Fitting a helical binder to a greasy patch with a polar rim

A protein surface that mixes oily and charged side chains poses a chemical problem: a binder must cover the oily ones without stranding polar groups away from water. The site here, on a polymerase nucleotidyl transferase domain-containing protein from a Theionarchaea archaeon, was such a surface, built mostly from helices.

The target sequence: MPITAEMEEIISYLSGRDDYAIFAGFAAFLHTGVEPSPDIDILIDLPEKVGKIMEDFLEKGWKRICYSSQHFVTGTVKNHDTTLDICFSPPACHALLPGRTTISYEGTPLLVITPEALFLTKMNQLTSPLRTDAKTARDRQVIEILRKKIEVSALRELLDNLEDSFWTLGWY

The starting minibinder, 75 residues long: MKKKKSKKEILVEELKALVEKAKDKFEEYEKQYEEIKKNGADNGGELNKIVQKIKKYKTKMKIYLLLLEEVEEKQ

The two are predicted to dock like this:
């Protein structure tokens, strides 16, 4: 499994925290085994933590790529080809943080969005008009695995409770 | 007369209704988008809200269809 050393550094940093959930590509890897991109995306439960986590990674030698605090608070840090994206977004946090599950990765317990939440976000990404063919193939592979694992009633409940602002084009 | 429906039959009926509702809403907002675009009266705020609705109902429609197929294939 070709997880980069930089991704392992992120995983080590997240160990013991209870205020986040991994989503997107690395969540897909954790739930399905489909090979990850070199990026890790997290939702964080408070806006002020976005900048604090970025500062921790800057102290580790990572490079600041962007920070935005308009309506949602997002930050990106990078080391080599590995990116950590940190997001506080009320519609995403309200939808995706509840029920987050624990997945052990090589002895490290990680908090991850539910299979239903991941299925939703992957289906939402497939409606994007600018998705590349390679990413589309991986998304379909993830979806085919997830559709056999999800609880339909839980997914309906999730969909029924989504705020309209969740459907904004682009997650940040 | 009350004929008991299985849990699977109830779920299939509910998913079919959800697909139909999502499809109708998706088509409704697509028409609104095309009318605004055709008339050249582009109010950025109005079009953006319509695009959000199109995305919402297209995604719901695809989700419910895929779930319906899964339930029906597990005979």
């Amino acid at each position: 499994m070709p997880i980069t050393a930089e991704m392992e550094e992120i995983i080590s940093y997240l160990s013991g925290r209870d205020d986040y959930a991994i989503f997107a590509g690395f969540a897909a890897f954790l739930h399905t085994g489909v090979e990850p991109s070199p990026d890790i995306d997290i939702l964080i439960d408070l806006p002020e933590k976005v900048g604090k986590i970025m500062e921790d990674f800057l102290e580790k030698g990572w490079k600041r790529i962007c920070y935005s605090s308009q309506h949602f608070v997002t930050g990106t840090v990078k080391n080599h080809d590995t990116t950590l994206d940190i997001c506080f977004s009320p519609p995403a946090c309200h939808a995706l943080l509840p029920g987050r599950t624990t997945i052990s990765y090589e002895g490290t317990p990680l908090l991850v969005i539910t299979p239903e939440a991941l299925f939703l976000t992957k289906m939402n990404q497939l409606t994007s008009p600018l998705r590349t063919d390679a990413k589309t193939a991986r998304d379909r592979q993830v979806i085919e695995i997830l559709r056999k694992k999800i609880e339909v009633s839980a997914l309906r409940e999730l969909l029924d409770n989504l705020e309209d602002s969740f459907w904004t084009l682009g997650w940040y | 007369m009350k004929k008991k429906k299985s849990k699977k039959e109830i779920l299939v009926e509910e998913l079919k209704a959800l697909v139909e509702k999502a499809k109708d809403k998706f088509e409704e907002y697509e028409k609104q988008y095309e009318e605004i675009k055709k008339n050249g009266a582009d109010n950025g705020g109005e079009l953006n809200k319509i695009v959000q609705k199109i995305k919402k109902y297209k995604t719901k429609m695809k989700i419910y269809l895929l779930l319906l197929e899964e339930v029906e294939e597990k005979q």

Every structure, gain, loss and neutral effect described here was computed rather than measured.

The binder's second helix initially laid T59, I63, L66 and L67 across a patch that included target F119, L120, M123, L155 and L159. Around it, binder side chains formed salt bridges with target R147, R156 and D164. Each mutant carried binder replacements made on the best design so far, and only improvements were carried forward.

With E14Y, K53V and I63L, predicted binding was impaired. Y14 traded a salt bridge with target R156 for packing and a hydrogen bond to D160, while V53 lost the bridge to target D164. L63 left target F119 and L159 for N124 and W167. The whole binder sat differently, so no single replacement could be blamed.

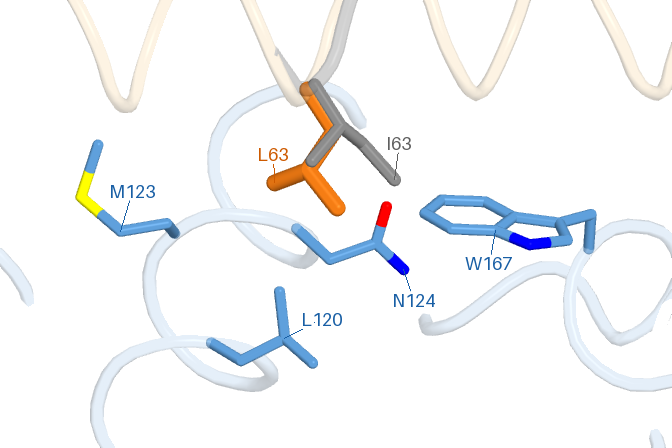
I63L near target L120, M123, N124 and W167, with the old binder overlaid on the new pose, the old side chain gray, the new one orange and target residues blue. Each close-up shows one of several predicted models, with close polar atoms joined by dashes; a bond that most other predictions lack is treated as absent in the text.

Introducing K56Q and E70K increased the binder's predicted affinity, and both were kept. Q56 stayed against target W167 and swapped its salt bridge with D164 for a hydrogen bond. K70 gave up a salt bridge with target R147, bonding to its backbone instead and lying against I150 and V152. Lysine's long hydrocarbon stem and polar tip may have suited that mixed surface.

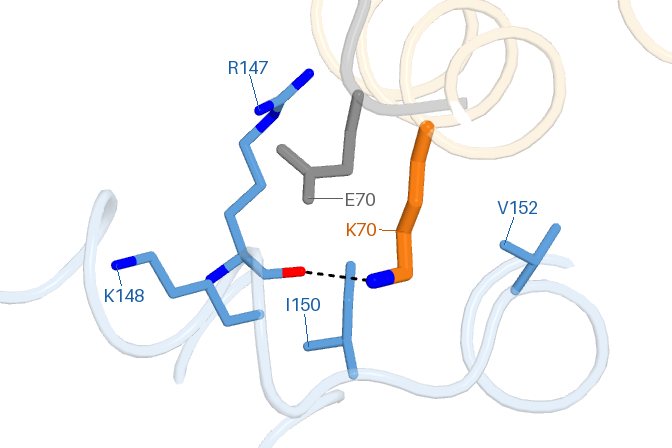
E70K with target R147, K148, I150 and V152.

Together, K55Q, K58E and L66F pushed computed binding upward, and all were retained. The amide of Q55, able to both donate and accept hydrogen bonds, bonded to target T127 and to the backbone and side chain of N124. E58 settled against target T127. The larger F66 left target M123 for F119, R147, I150 and L155. Either the polar bonds or the aromatic packing could have driven the gain.

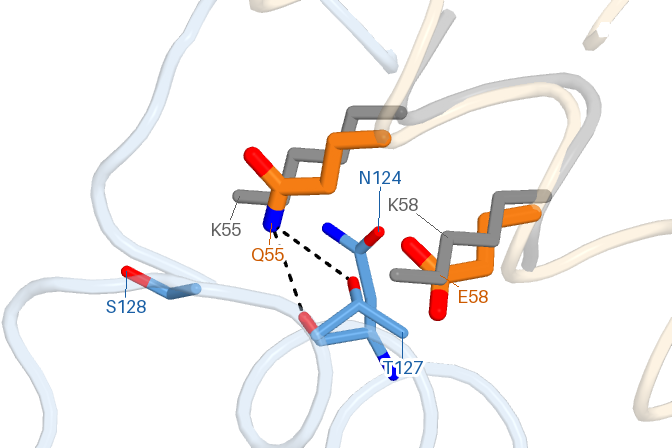
K55Q and K58E with target N124, T127 and S128.

The mutant carrying Q55E and V71E was classed as reducing predicted affinity. E55 lost the hydrogen bonds to target N124 and T127, plausibly because a carboxylate cannot donate them, and binder T59 lost its bond to T127 too. E71 only grazed target V152, where valine had made a hydrophobic contact.

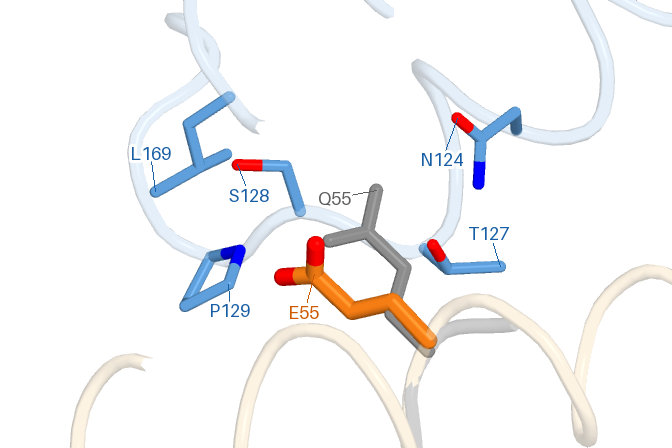
Q55E with target N124, T127, S128 and P129.

Once E14G and K62L were introduced, the modelled interaction persisted almost unaltered. G14 abandoned the salt bridge with target R156, while L62 gained packing against target M123. These effects may have cancelled, or both may have been small.

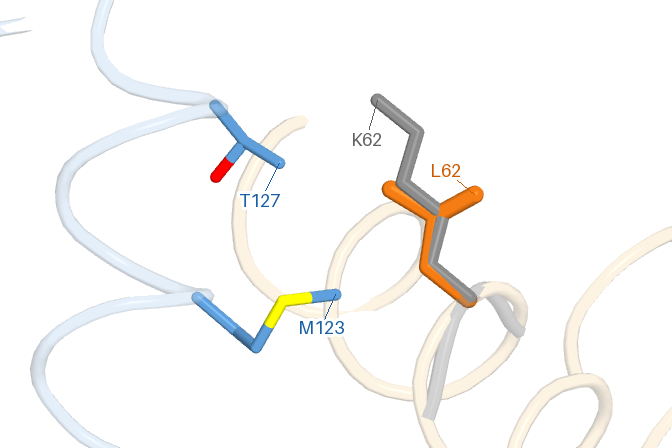
K62L with target M123 and T127.

K53H and Q55F were predicted to be detrimental relative to the best design so far. H53 lost the salt bridge with target D164. F55 rested against target T127 and P129, but its ring could not reproduce glutamine's hydrogen bonds, and packing was apparently a poor substitute.

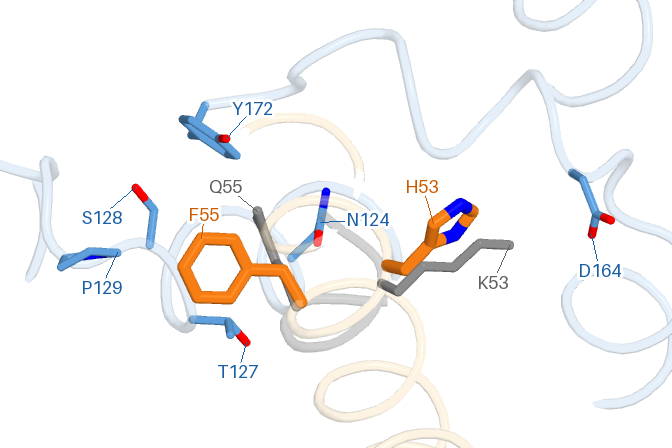
Q55F and K53H with target N124, T127, P129 and D164.

Under Q52L and Q56R, predicted binding was roughly preserved. L52 touched target T168 as glutamine had. R56 stayed on target W167 and added a salt bridge with D164, perhaps worth little at a rim where water competes for charges.

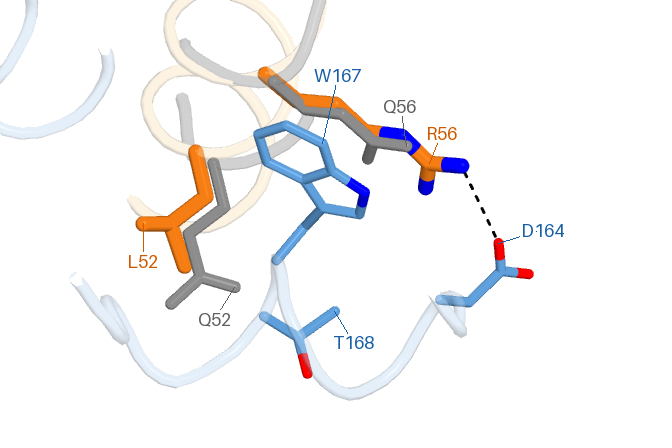
Q56R and Q52L with target D164, W167 and T168.

Introducing Q56E, L67K and V71R sharply decreased predicted affinity. The binder could no longer be placed reliably, so its new contacts were unknown. L67 had covered target V152 and L155, and V71 had also touched V152, so charges there probably spoiled a hydrophobic fit. E56 may also have been repelled by target D164.

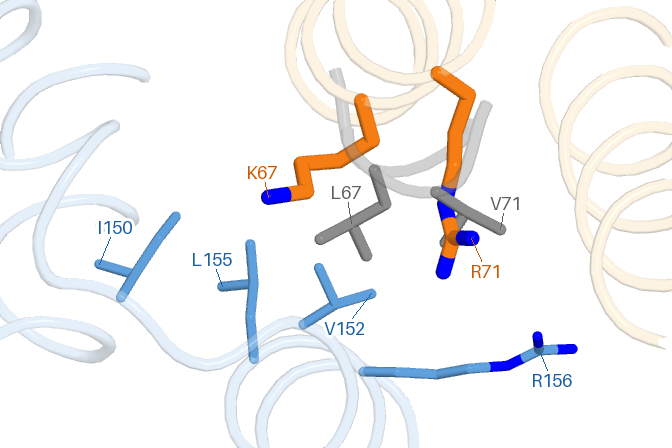
L67K and V71R with target I150, V152, L155 and R156.

E14Q, K53N and I63V moved computed binding essentially nowhere. Q14 held target R156 through a hydrogen bond in place of a salt bridge, and N53 let go of target D164, suggesting that neither bridge was essential. The shorter V63 lost target L120 but kept F119, M123, L155 and L159.

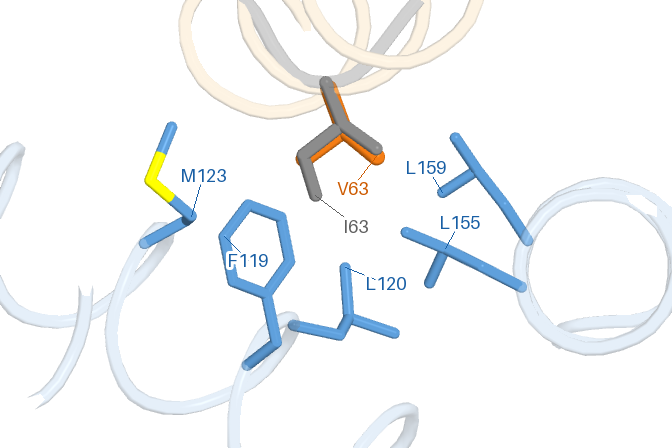
I63V with target F119, L120, M123, L155 and L159.

The mutant combining E14D and I63V came out about neutral in predicted affinity. D14 preserved the salt bridge with target R156, and V63 again lost only target L120. Trimming this branched side chain seemed tolerable here.

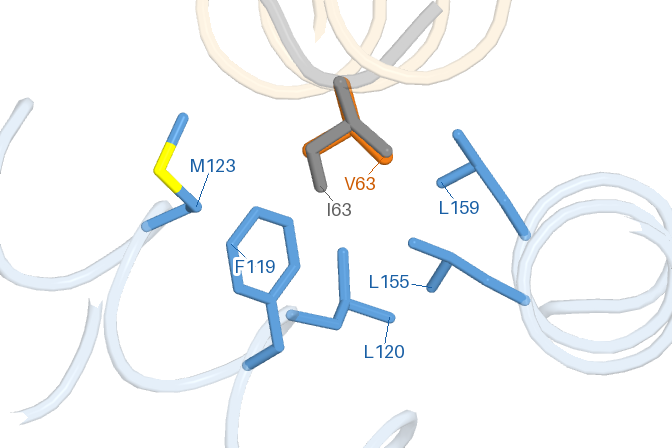
I63V among target F119, L120, M123, L155 and L159.

Once L18F, Q55L and E69D were introduced, the modelled interaction weakened. F18 remained at the fringe of the interface, and D69 gained a salt bridge with target R147. L55 touched target T127 and Y172 but made no hydrogen bonds, and binder T59 lost its bond to T127. Those polar losses were the likeliest cause.

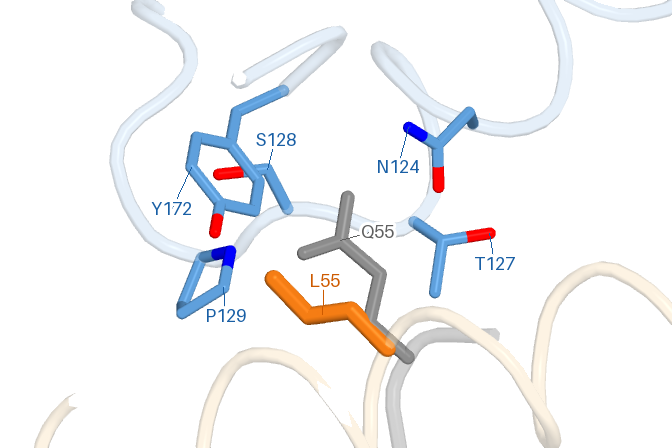
Q55L with target N124, T127 and Y172.

E9Q and Q56K were predicted to be about neutral relative to the best design so far. Binder position 9 made no lasting contact in either form. K56 remained against target W167 and restored the original salt bridge with D164, which again brought no evident benefit.

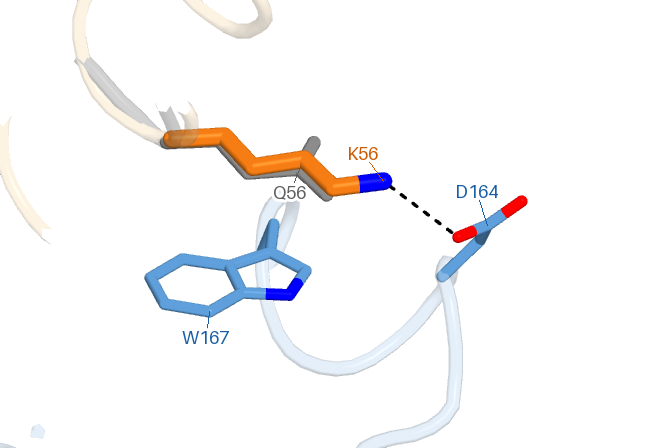
Q56K with target D164 and W167.

With Q55M and E58M, predicted binding was impaired. M58 lay against target T127 much as glutamate had, whereas M55 exchanged the hydrogen bonds with target N124 and T127 for contact with S128. Methionine is close to glutamine in size, which suggested that the amide mattered more than the bulk.

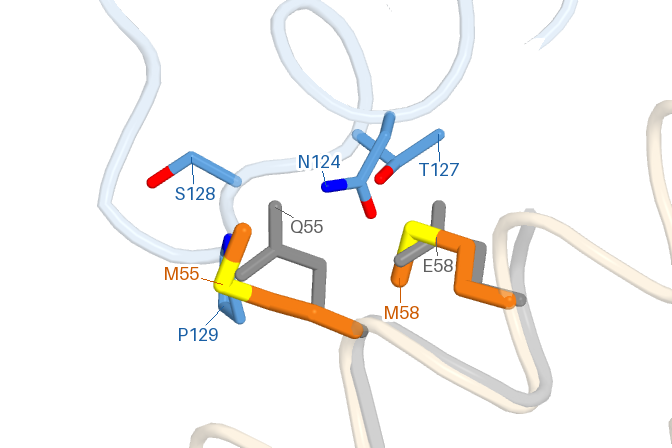
Q55M and E58M with target N124, T127, S128 and P129.

Introducing Q52T and Q56K left predicted affinity essentially unchanged. T52 kept target T168 and also reached W167, while K56 paired with target D164. This edge of the site seemed to accept several side chains without preferring any.

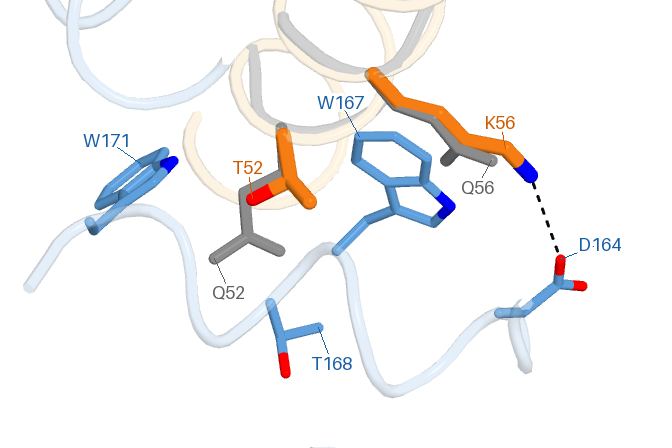
Q56K and Q52T with target D164, W167, T168 and W171.

L15F and K74M pushed computed binding upward, and both were carried forward. L15, on the binder's first helix, had made no lasting contact, but the larger phenylalanine reached target V152 and R156. An aromatic ring can pack well against both valine and arginine. Binder position 74, in a loop, stayed off the target, so F15 was the more plausible contributor, though it was not tested alone.

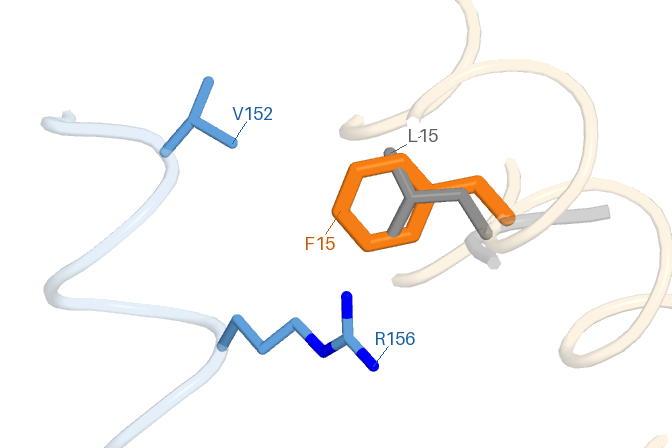
L15F with target V152 and R156.

The mutant with F15V and I63V was classed as strongly reducing predicted affinity. V15 could not reach target V152 or R156, binder V71 also lost V152, and V63 slipped off target L155. Since I63V had been tolerated earlier, losing the ring probably mattered more, although shrinking both side chains may have compounded the damage.

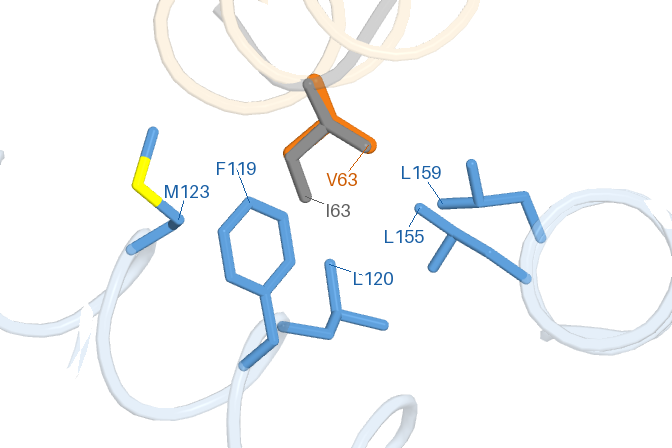
I63V beside target F119, L120, M123, L155 and L159.

Once Q52H, K62V and I63Y were introduced, the modelled interaction weakened greatly, leaving no trustworthy arrangement from which to read contacts. Binder Q52 and K62 had been peripheral, while I63 had nestled in the middle of the target's hydrophobic patch. A bulky tyrosine with a polar hydroxyl may not have fitted there.

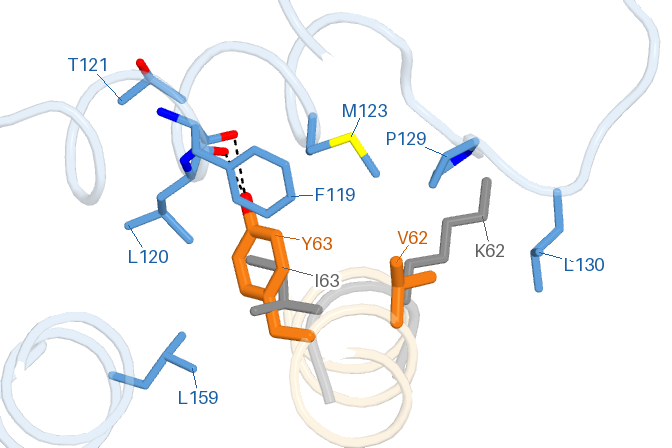
I63Y and K62V with target F119, L120, M123 and L159.

Q55D and K62A were predicted to be detrimental relative to the best design so far. A62, like the lysine before it, only brushed target M123. D55, shorter than glutamine and unable to donate a hydrogen bond, lost the link to the backbone of target N124 and scarcely reached T127.

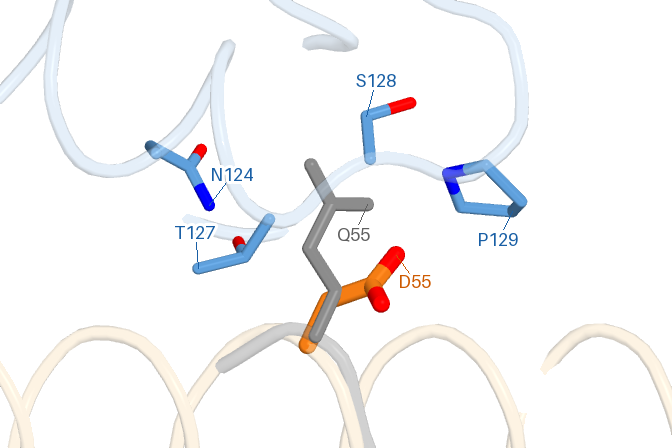
Q55D with target N124, T127, S128 and P129.

The best design overall carried L15F, K55Q, K56Q, K58E, L66F, E70K and K74M. It was predicted to bind far better than the starting design, through a confidently modelled interface.

Its sequence: MKKKKSKKEILVEEFKALVEKAKDKFEEYEKQYEEIKKNGADNGGELNKIVQKIQQYETKMKIYLFLLEKVEEMQ

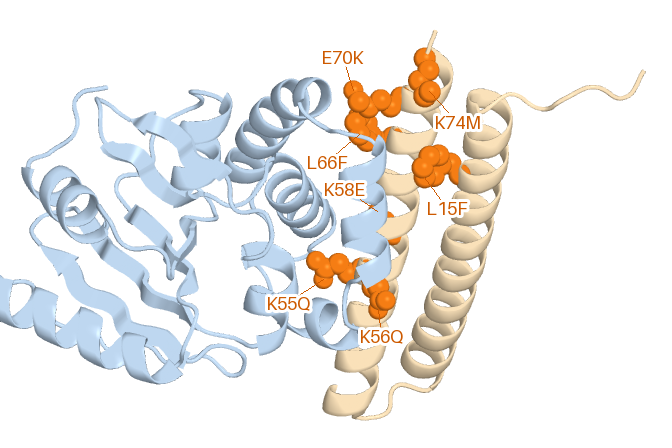
The whole final complex, with the target pale blue, the binder pale orange and side chains that differ from the start shown as orange spheres.

For this target, the predictions favored a hydrophobic stripe along the binder's second helix: a branched aliphatic residue at 63 against target F119, L120, M123, L155 and L159, with phenylalanine at 66, leucine at 67 and valine at 71 extending the cover toward target I150 and V152. The improved designs also brought lysine at 70 to the backbone of target R147, and an aromatic ring at 15 to target V152 and R156. At the polar end, the predictions favored glutamine at 55, alongside threonine at 59, for hydrogen bonding around target N124 and T127.

Binder positions 14, 52, 53 and 56 tolerated some variation, and extra salt bridges to target D164 offered no clear predicted gain. The changes to avoid, each seen only in combination with others, were acidic or hydrophobic replacements for glutamine at 55, charges at 67 or 71, tyrosine at 63, and a small side chain at 15.